# An antibody Fv against glycogen branching enzyme

The target was a segment of 1,4-alpha-glucan branching enzyme from Enterobacteriaceae, the enzyme that introduces branch points into glycogen. The site was a strongly basic surface, where a lysine- and arginine-rich loop ran alongside a short strand bearing further positive charges.

Target sequence: MSNRIDKDVINALIAGHFADPFSVLGMHYTDAGLEVRALLPDATDVWVIEPKTGRKVGKLECLDSRGFFSGVLPRRKNPFRYQLAVTWHGQQNLN

Starting Fv: VH: QVHLVQSGAEVKKPGASVKVSCKASGYISTGYEIHWVRQAPGQRLEWMGWIDMDSGVTRYSQKFQDRVTITRDTSASTAYMELSSLRSEDTAVYYCALLFQLDDGGIVIIWGQGTMVTVSS VL: DIVMTQSPDSLAVSLGERATINCKSSQNLLDPDSDDIPFAWYQQKPGQPPKLLFYWVSDRASGVPDRFSGSGSGTDFTLTISSLQAEDVAVYYCHQDLGAPGTFGGGTKVEIK

In silico complex, binder last:
Amino acid sequence: MSNRIDKDVINALIAGHFADPFSVLGMHYTDAGLEVRALLPDATDVWVIEPKTGRKVGKLECLDSRGFFSGVLPRRKNPFRYQLAVTWHGQQNLN
Amino acid sequence: QVHLVQSGAEVKKPGASVKVSCKASGYISTGYEIHWVRQAPGQRLEWMGWIDMDSGVTRYSQKFQDRVTITRDTSASTAYMELSSLRSEDTAVYYCALLFQLDDGGIVIIWGQGTMVTVSS
Amino acid sequence: DIVMTQSPDSLAVSLGERATINCKSSQNLLDPDSDDIPFAWYQQKPGQPPKLLFYWVSDRASGVPDRFSGSGSGTDFTLTISSLQAEDVAVYYCHQDLGAPGTFGGGTKVEIK
């Protein structure tokens, strides 16, 4: 409830009007664990990648169809440097 | 139920190349990796590299990176491992292993039956 | 590369008796990013591919009998078979996946005495 992202915050992020986007986006501790949040319009699948291995360590769910993604990383407790592997629906269908 | 079937045994001469296939059959609802591991007679297992079957991203062991190429055909659910410039010490059983992560973070690994590659003059 | 050293190289045990296999890594296997220990045990029977027994030290893979247990931390790890059965004759390998590349131990051959 209180650890869910307010829809008004998501709206402001999408519109570019949120004053502190890093308080929401990126990697954060939550009651549910280590969570990664991203704004990726037109993405269809988003995975968190561990750079040292190149492996997927968690999948982000699309919480808002305008491209707000979030997911809790299983078995990750400490913040780490990460990359995102992104699949773009519009990019694959642009021909 | 996921099952891996590898291509048959091969006999090669030094300097040749070998390409081993690994076909996955059955349903996997998530992305998965194919790892290649070899075992020379009486020796320990040795990891060679892996491929992400969705993205095609590969990583190779530094020992093999100059001679190994791992590819995939997503429409056939098949990964390939090609080892070039074969030497007698490359005689081994070559395994593929399918790895994916469950929703709770658990790991599932399924092994192919192995492919014997013999390198002799 | 992280070196995995198993002991003993071979072990002969009577049916129903305990078998103990040790593995030592050349460095601590605790992953500071996850606080997990990416350490596994595999069983390999003659003419067969390896079979995963345990991952993350003590997490049991599906279908592994209760007589098997995995334990350890840091650099020292143990696989125990509490009551050896005929079908447990195999070579057992430890494996680490903390460093790149992941590496295997030299194996421990378990036989019936």

Residues were numbered sequentially along each chain, not by an antibody scheme. All structures and binding effects described here were computed, and none was tested by experiment.

The starting Fv met this surface with carboxylates. Heavy-chain Glu33 and light-chain Asp97 paired with target Arg55, heavy-chain Asp52 and Asp54 with target Lys56, and light-chain Asp36 and Asp59 with target Arg75. Each variant was built on, and compared with, the best design so far, called the reference.

## Heavy-chain R59Y and light-chain S34P

Heavy-chain Arg59, in CDR-H2, hydrogen-bonded to the backbone of target Pro51 and Lys52 and lay against Thr53. Light-chain Ser34, in CDR-L1, rested on target Arg76. With tyrosine and proline in their places, predicted affinity fell, and both edits were dropped. The variant could not be placed reliably on the target. Lost hydrogen bonds or a proline-constrained loop could have been responsible.

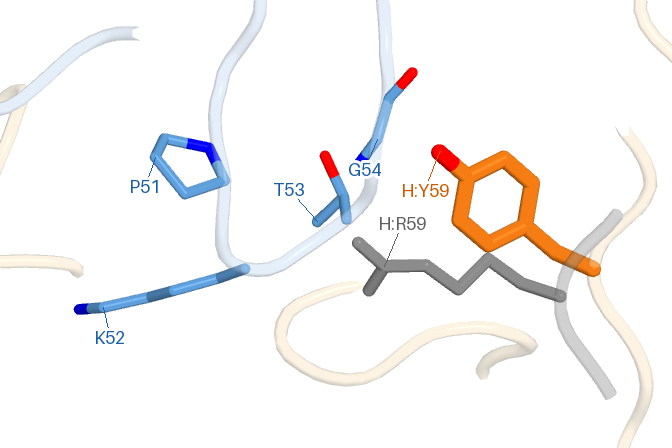
Heavy-chain R59Y beside target Pro51 to Gly54, with the old side chain in gray, the new one in orange and target residues in blue. These views use one predicted model apiece and draw its polar contacts as dashes; the text goes by what most predictions agree on, which may be fewer bonds.

## Light-chain P32V

Light-chain Pro32 hydrogen-bonded through its backbone to target Asn78. Substituting valine left the modelled interaction about as strong as before, so proline stayed. Valine only grazed Asn78, suggesting that neither the proline ring nor that bond contributed much.

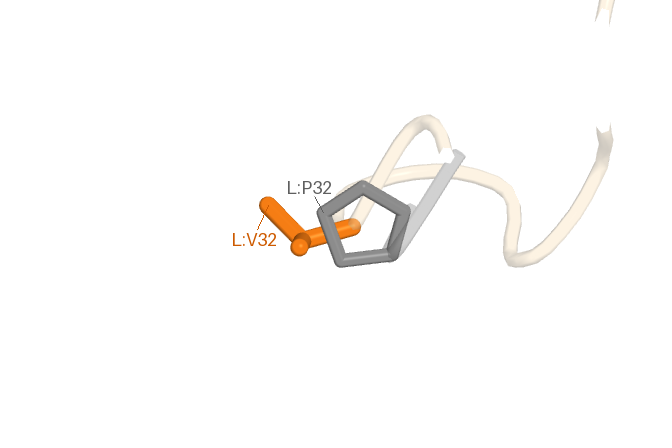
Light-chain P32V, with no target residue near enough to be drawn.

## Heavy-chain D54W and light-chain D36E

Both aspartates formed salt bridges, heavy-chain Asp54 with target Lys56 and light-chain Asp36 with target Arg75. The double variant was expected to bind about as well as the reference and was not adopted. Glutamate preserved the Arg75 bridge, while tryptophan lay against target Trp47 and Ala85. This nonpolar contact may have compensated for the lost charge pair.

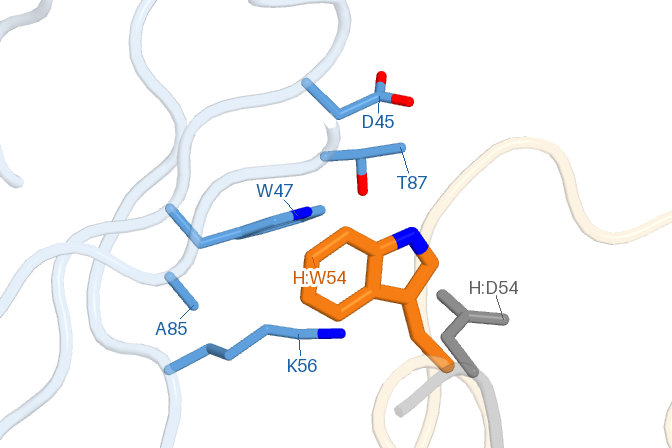
Heavy-chain D54W among target Asp45, Trp47, Lys56, Ala85 and Thr87.

## Heavy-chain D52E and R59A

This variant lengthened heavy-chain Asp52, the other partner of target Lys56, and truncated heavy-chain Arg59, which bonded to the target backbone at Pro51 and Lys52. It was expected to be a weaker binder and was set aside. No dependable pose emerged. Alanine could not have supplied arginine's side-chain hydrogen bonds, though a misplaced carboxylate may also have contributed.

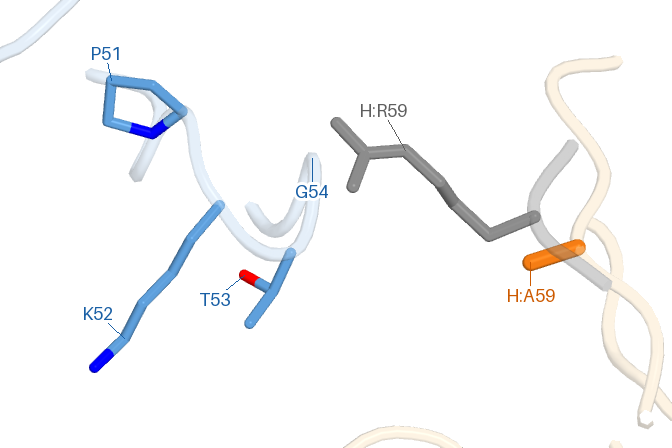
Heavy-chain R59A next to target Pro51, Lys52, Thr53 and Gly54.

## Light-chain D36E

Light-chain Asp36, which lay against target Arg75 and paired with its charge, was now changed alone. Predicted affinity held steady, and the reference was retained. Glutamate kept the salt bridge but not the close packing, so extra reach apparently offered nothing. The result also implied that heavy-chain D54W had been roughly neutral in the earlier pair.

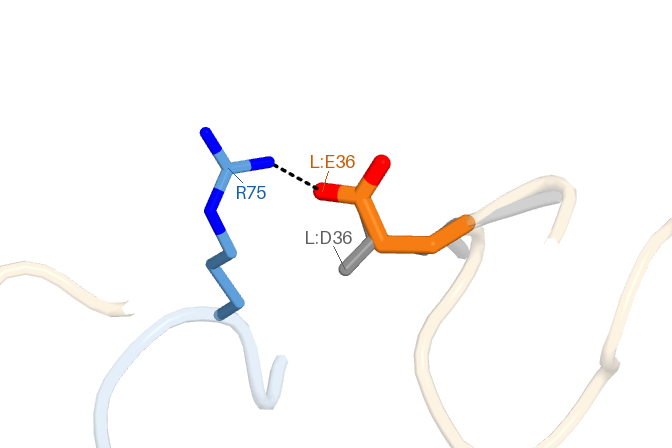
Light-chain D36E beside target Arg75.

## Heavy-chain D104R and light-chain W56Q

Heavy-chain Asp104, in CDR-H3, only brushed target Pro74, whereas light-chain Trp56, in CDR-L2, lay against target Arg75. Together the edits were expected to reduce affinity, and neither was kept. The binding geometry became uncertain. Either change was a plausible cause: one brought positive charge toward a basic surface, and the other removed an aromatic face well suited to arginine.

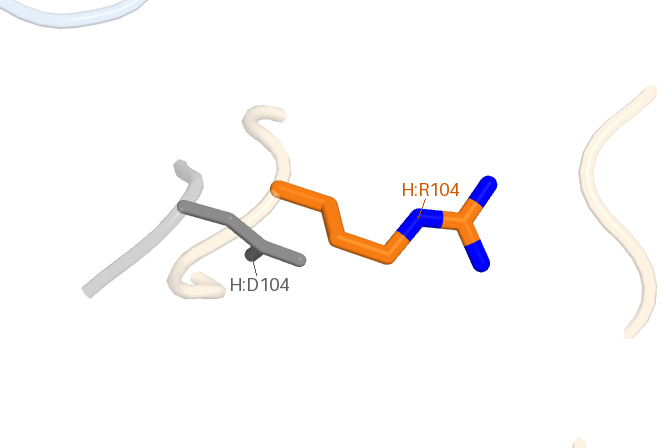
Heavy-chain D104R, laid onto the reference pose, with no target residue close enough to be drawn.

## Heavy-chain T30V and D54Y

Heavy-chain Thr30, in CDR-H1, made glancing contact with target Trp47, and heavy-chain Asp54 paired with target Lys56. The modelled interaction got weaker with valine and tyrosine, so the reference stood. The complex was too uncertain to assign new contacts. Since tryptophan had been tolerated at heavy-chain position 54, the lost salt bridge alone seemed an insufficient explanation.

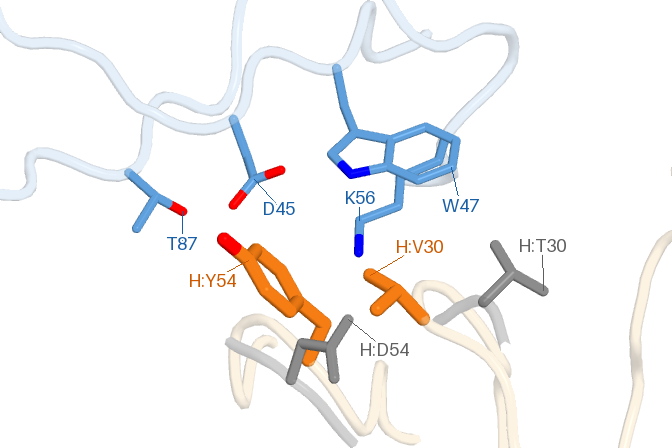
Heavy-chain D54Y and T30V, laid onto the reference pose, near target Asp45, Trp47, Lys56 and Thr87.

## Heavy-chain D104L and light-chain D31E

Both residues were peripheral: heavy-chain Asp104 skimmed target Pro74, and light-chain Asp31 had no consistent partner. Predicted affinity fell, and the pair was discarded. No reliable pose was obtained, and the original contacts did not explain the loss. Both variants lacking heavy-chain Asp104 had fared worse, hinting at a role for its charge or its influence on loop shape, but each carried another edit.

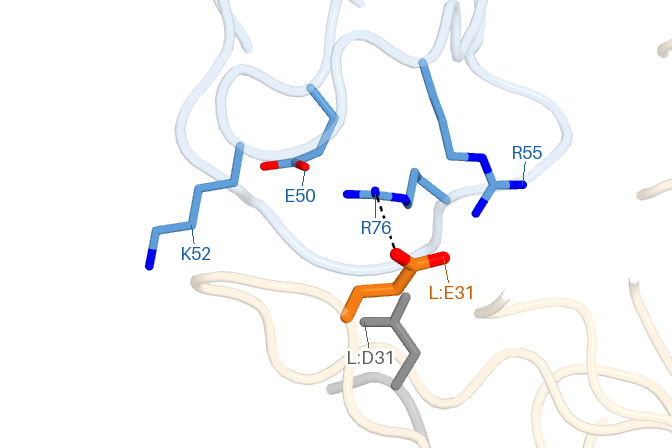
Light-chain D31E with target Glu50, Lys52, Arg55 and Arg76.

## Heavy-chain S55N and Q101M

Heavy-chain Ser55 had no steady contact with the target, while heavy-chain Gln101, in CDR-H3, lightly touched target Lys56, Val57 and Pro74. The variant was expected to be a stronger binder and became the reference. Asparagine still lacked a regular partner, but methionine settled against target Val57 and Pro74. A flexible, nonpolar side chain probably suited this hydrophobic patch better than an amide, although the edits were not tested separately.

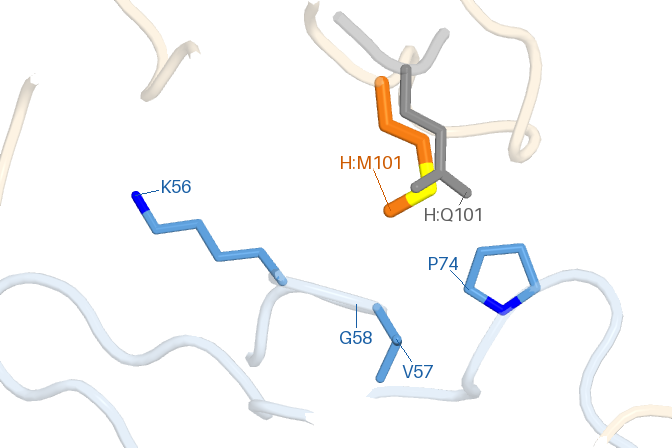
Heavy-chain Q101M near target Lys56, Val57, Gly58 and Pro74.

## Heavy-chain G105M

Heavy-chain Gly105 sat just within reach of target Pro74 and Arg75. Methionine here was expected to reduce affinity, and glycine was kept. The variant had no well-defined pose. There may have been no room for a large side chain, or CDR-H3 may have needed glycine's backbone freedom.

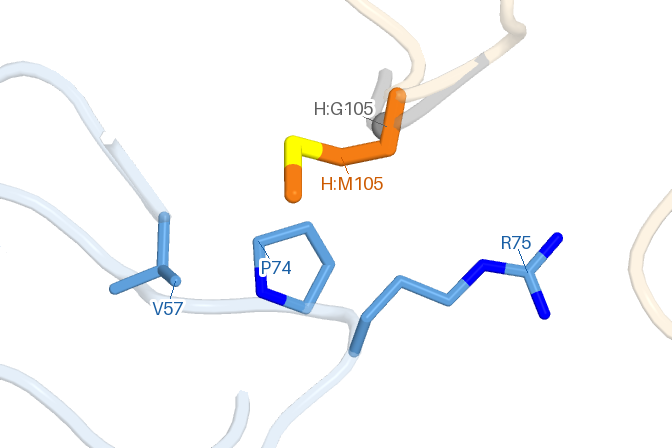
Heavy-chain G105M near target Val57, Pro74 and Arg75.

## Heavy-chain W50E and light-chain D35Q

Heavy-chain Trp50 covered target Gly54 and Arg55, and light-chain Asp35 hydrogen-bonded to target Asn78 in this reference. Predicted affinity fell sharply, and neither edit went forward. The model gave no trustworthy arrangement of the complex. Glutamate, despite its complementary charge, probably could not replace a broad ring lying over glycine and arginine, though neutralizing light-chain Asp35 may have added to the loss.

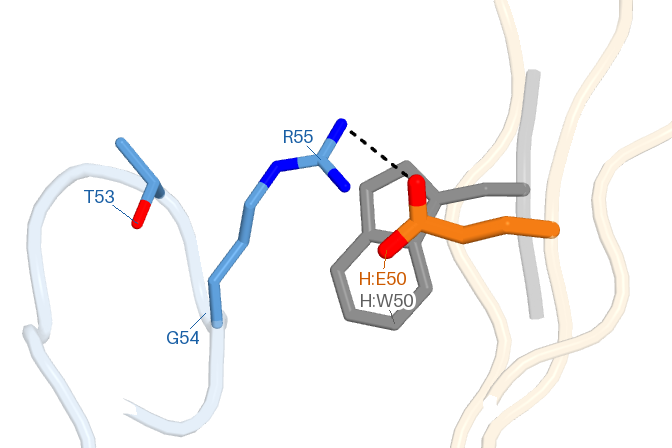
Heavy-chain W50E beside target Thr53, Gly54 and Arg55.

## Heavy-chain L99Y and light-chain S34L

Heavy-chain Leu99 scarcely reached target Arg55, and light-chain Ser34 rested on target Arg76. With both enlarged, the modelled interaction got stronger, and this variant became the reference. Tyrosine packed against Arg55 and leucine against Arg76. Light-chain Asp35 gained packing and a backbone-to-backbone hydrogen bond with target Arg75, while heavy-chain Arg59 lost its bond to target Lys52. Arginine offers a flat guanidinium group and an aliphatic stem, so either new side chain could have helped by covering more of that surface.

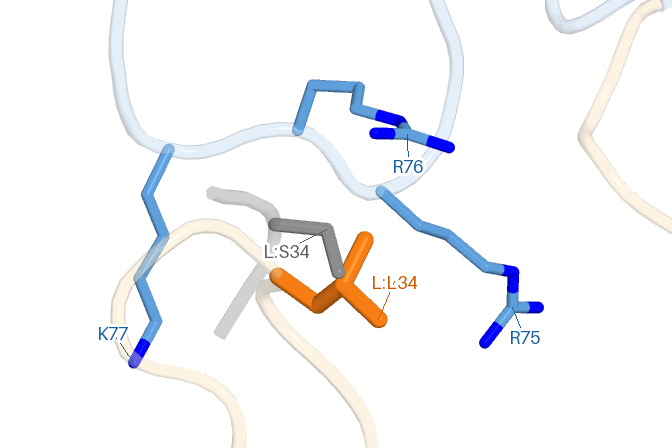
Light-chain S34L alongside target Arg75, Arg76 and Lys77.

## Heavy-chain R59Y

Heavy-chain Arg59, by now hydrogen-bonded to the backbone of target Thr53, was replaced on its own. The tyrosine variant was expected to be a weaker binder, so arginine remained. The ring lay against target Thr53 and Gly54 without making the hydrogen bond. Heavy-chain Asn55 also lost a contact it had acquired with target Gln92. As the earlier pairs had hinted, this position appeared to favor a long donor able to reach the target backbone.

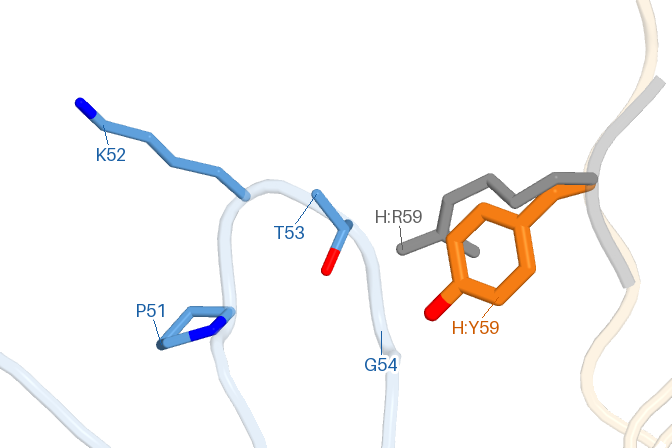
Heavy-chain R59Y with target Pro51, Lys52, Thr53 and Gly54.

## Light-chain D35Y and D36S

Light-chain Asp35 bonded to the backbone of target Arg75 and lay against Arg75 and Lys77, while light-chain Asp36 formed a salt bridge with Arg75. Removing both charges left predicted affinity essentially unchanged, and the edits were not carried forward. Tyrosine kept the backbone bond and extended the packing to target Arg76, and serine hydrogen-bonded to Arg75. Neither carboxylate seemed essential, though the new contacts may have masked a loss.

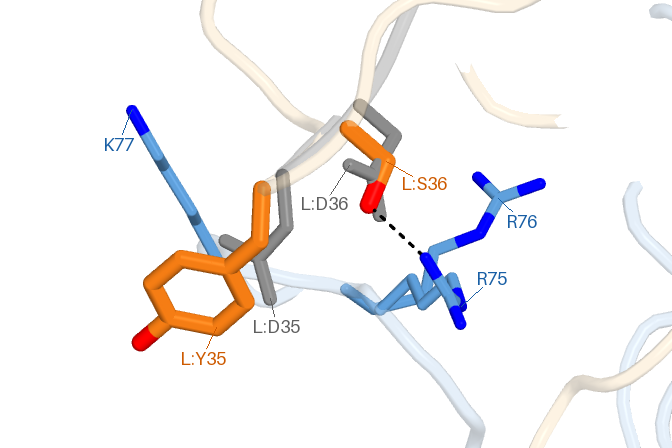
Light-chain D35Y and D36S facing target Arg75, Arg76 and Lys77.

## Light-chain D36G

This edit removed the side chain of light-chain Asp36, and with it the salt bridge to target Arg75. It was expected to enhance affinity, and the variant became the reference. Glycine hardly met Arg75, but neighboring light-chain Asp35 gained a further backbone hydrogen bond to it, and heavy-chain Arg59 packed against target Thr53. Since glutamate and serine had brought no evident gain, glycine's small size or flexibility probably let the loop sit better. Target Arg75 still had light-chain Asp59 as a charge partner.

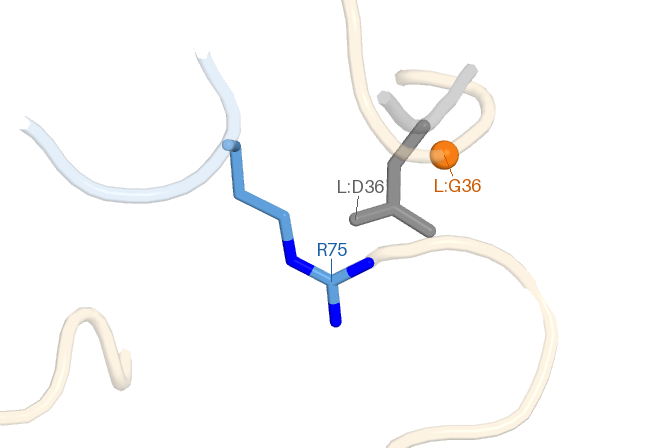
Light-chain D36G next to target Arg75.

## Light-chain L34D

Light-chain Leu34, lying against target Arg76, was exchanged for aspartate. The modelled interaction got much weaker, and leucine was retained. Aspartate contacted target Lys77 instead. Light-chain Asp33 lost its hydrogen bonds to target Lys77 and Asn78, and light-chain Asp35 lost a backbone bond to target Arg75. Leucine had probably held the loop in register, whereas a carboxylate between two aspartates may have distorted it.

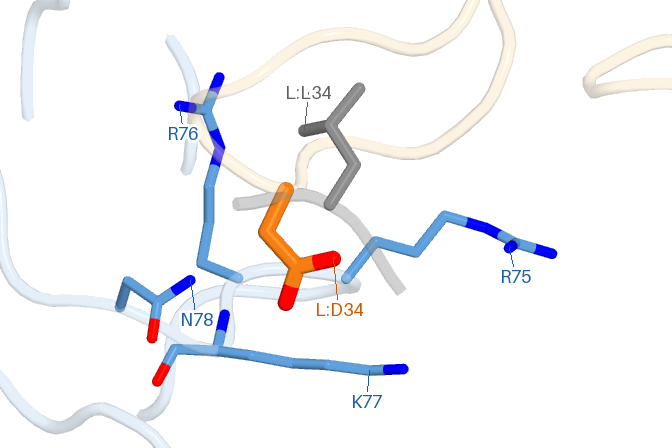
Light-chain L34D near target Arg75, Arg76, Lys77 and Asn78.

## The final design

The best design carried heavy-chain S55N, L99Y and Q101M with light-chain S34L and D36G. It was expected to be a much stronger binder than the starting Fv, although its interface was modelled with only moderate confidence.

Final Fv: VH: QVHLVQSGAEVKKPGASVKVSCKASGYISTGYEIHWVRQAPGQRLEWMGWIDMDNGVTRYSQKFQDRVTITRDTSASTAYMELSSLRSEDTAVYYCALYFMLDDGGIVIIWGQGTMVTVSS VL: DIVMTQSPDSLAVSLGERATINCKSSQNLLDPDLDGIPFAWYQQKPGQPPKLLFYWVSDRASGVPDRFSGSGSGTDFTLTISSLQAEDVAVYYCHQDLGAPGTFGGGTKVEIK

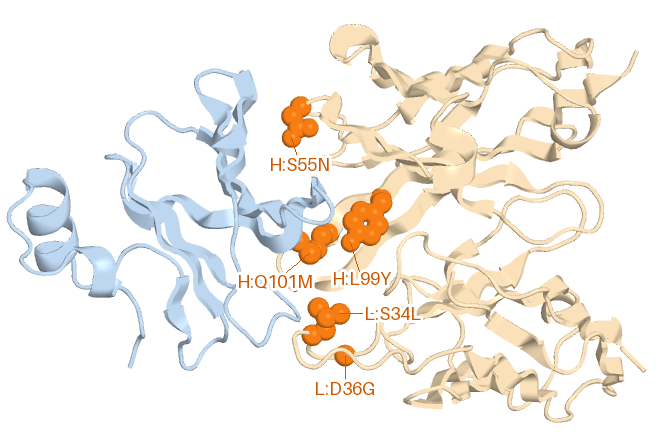
The final complex, with the target in pale blue, the binder in pale orange and the side chains that differ from the start as orange spheres.

## What the target asks of a binder

The predictions favored a charge-paired core surrounded by close packing. Target Arg55 took carboxylates from heavy-chain Glu33 and light-chain Asp97, with aromatic cover from heavy-chain Trp50 and Tyr99. Target Lys56 paired with heavy-chain Asp52 and Asp54, though the latter could give way to tryptophan. Nearby, the models favored nonpolar heavy-chain Met101 on target Val57 and hydrogen-bonding heavy-chain Arg59 at the Thr53 backbone, while heavy-chain Asn55 reached target Gln92.

Along the basic loop, target Arg75 was held by light-chain Trp56 and Asp59. Here the predictions favored leucine at light-chain position 34 against target Arg76, glycine at light-chain position 36, and backbone hydrogen bonds from light-chain residues 32, 33 and 35.

They disfavored replacing heavy-chain Arg59 with tyrosine or heavy-chain Gly105 with a bulky residue and, less certainly, giving up either interface tryptophan or heavy-chain Asp104. They also argued against adding acid simply because the site was basic: on CDR-L1, fit appeared to matter more than charge.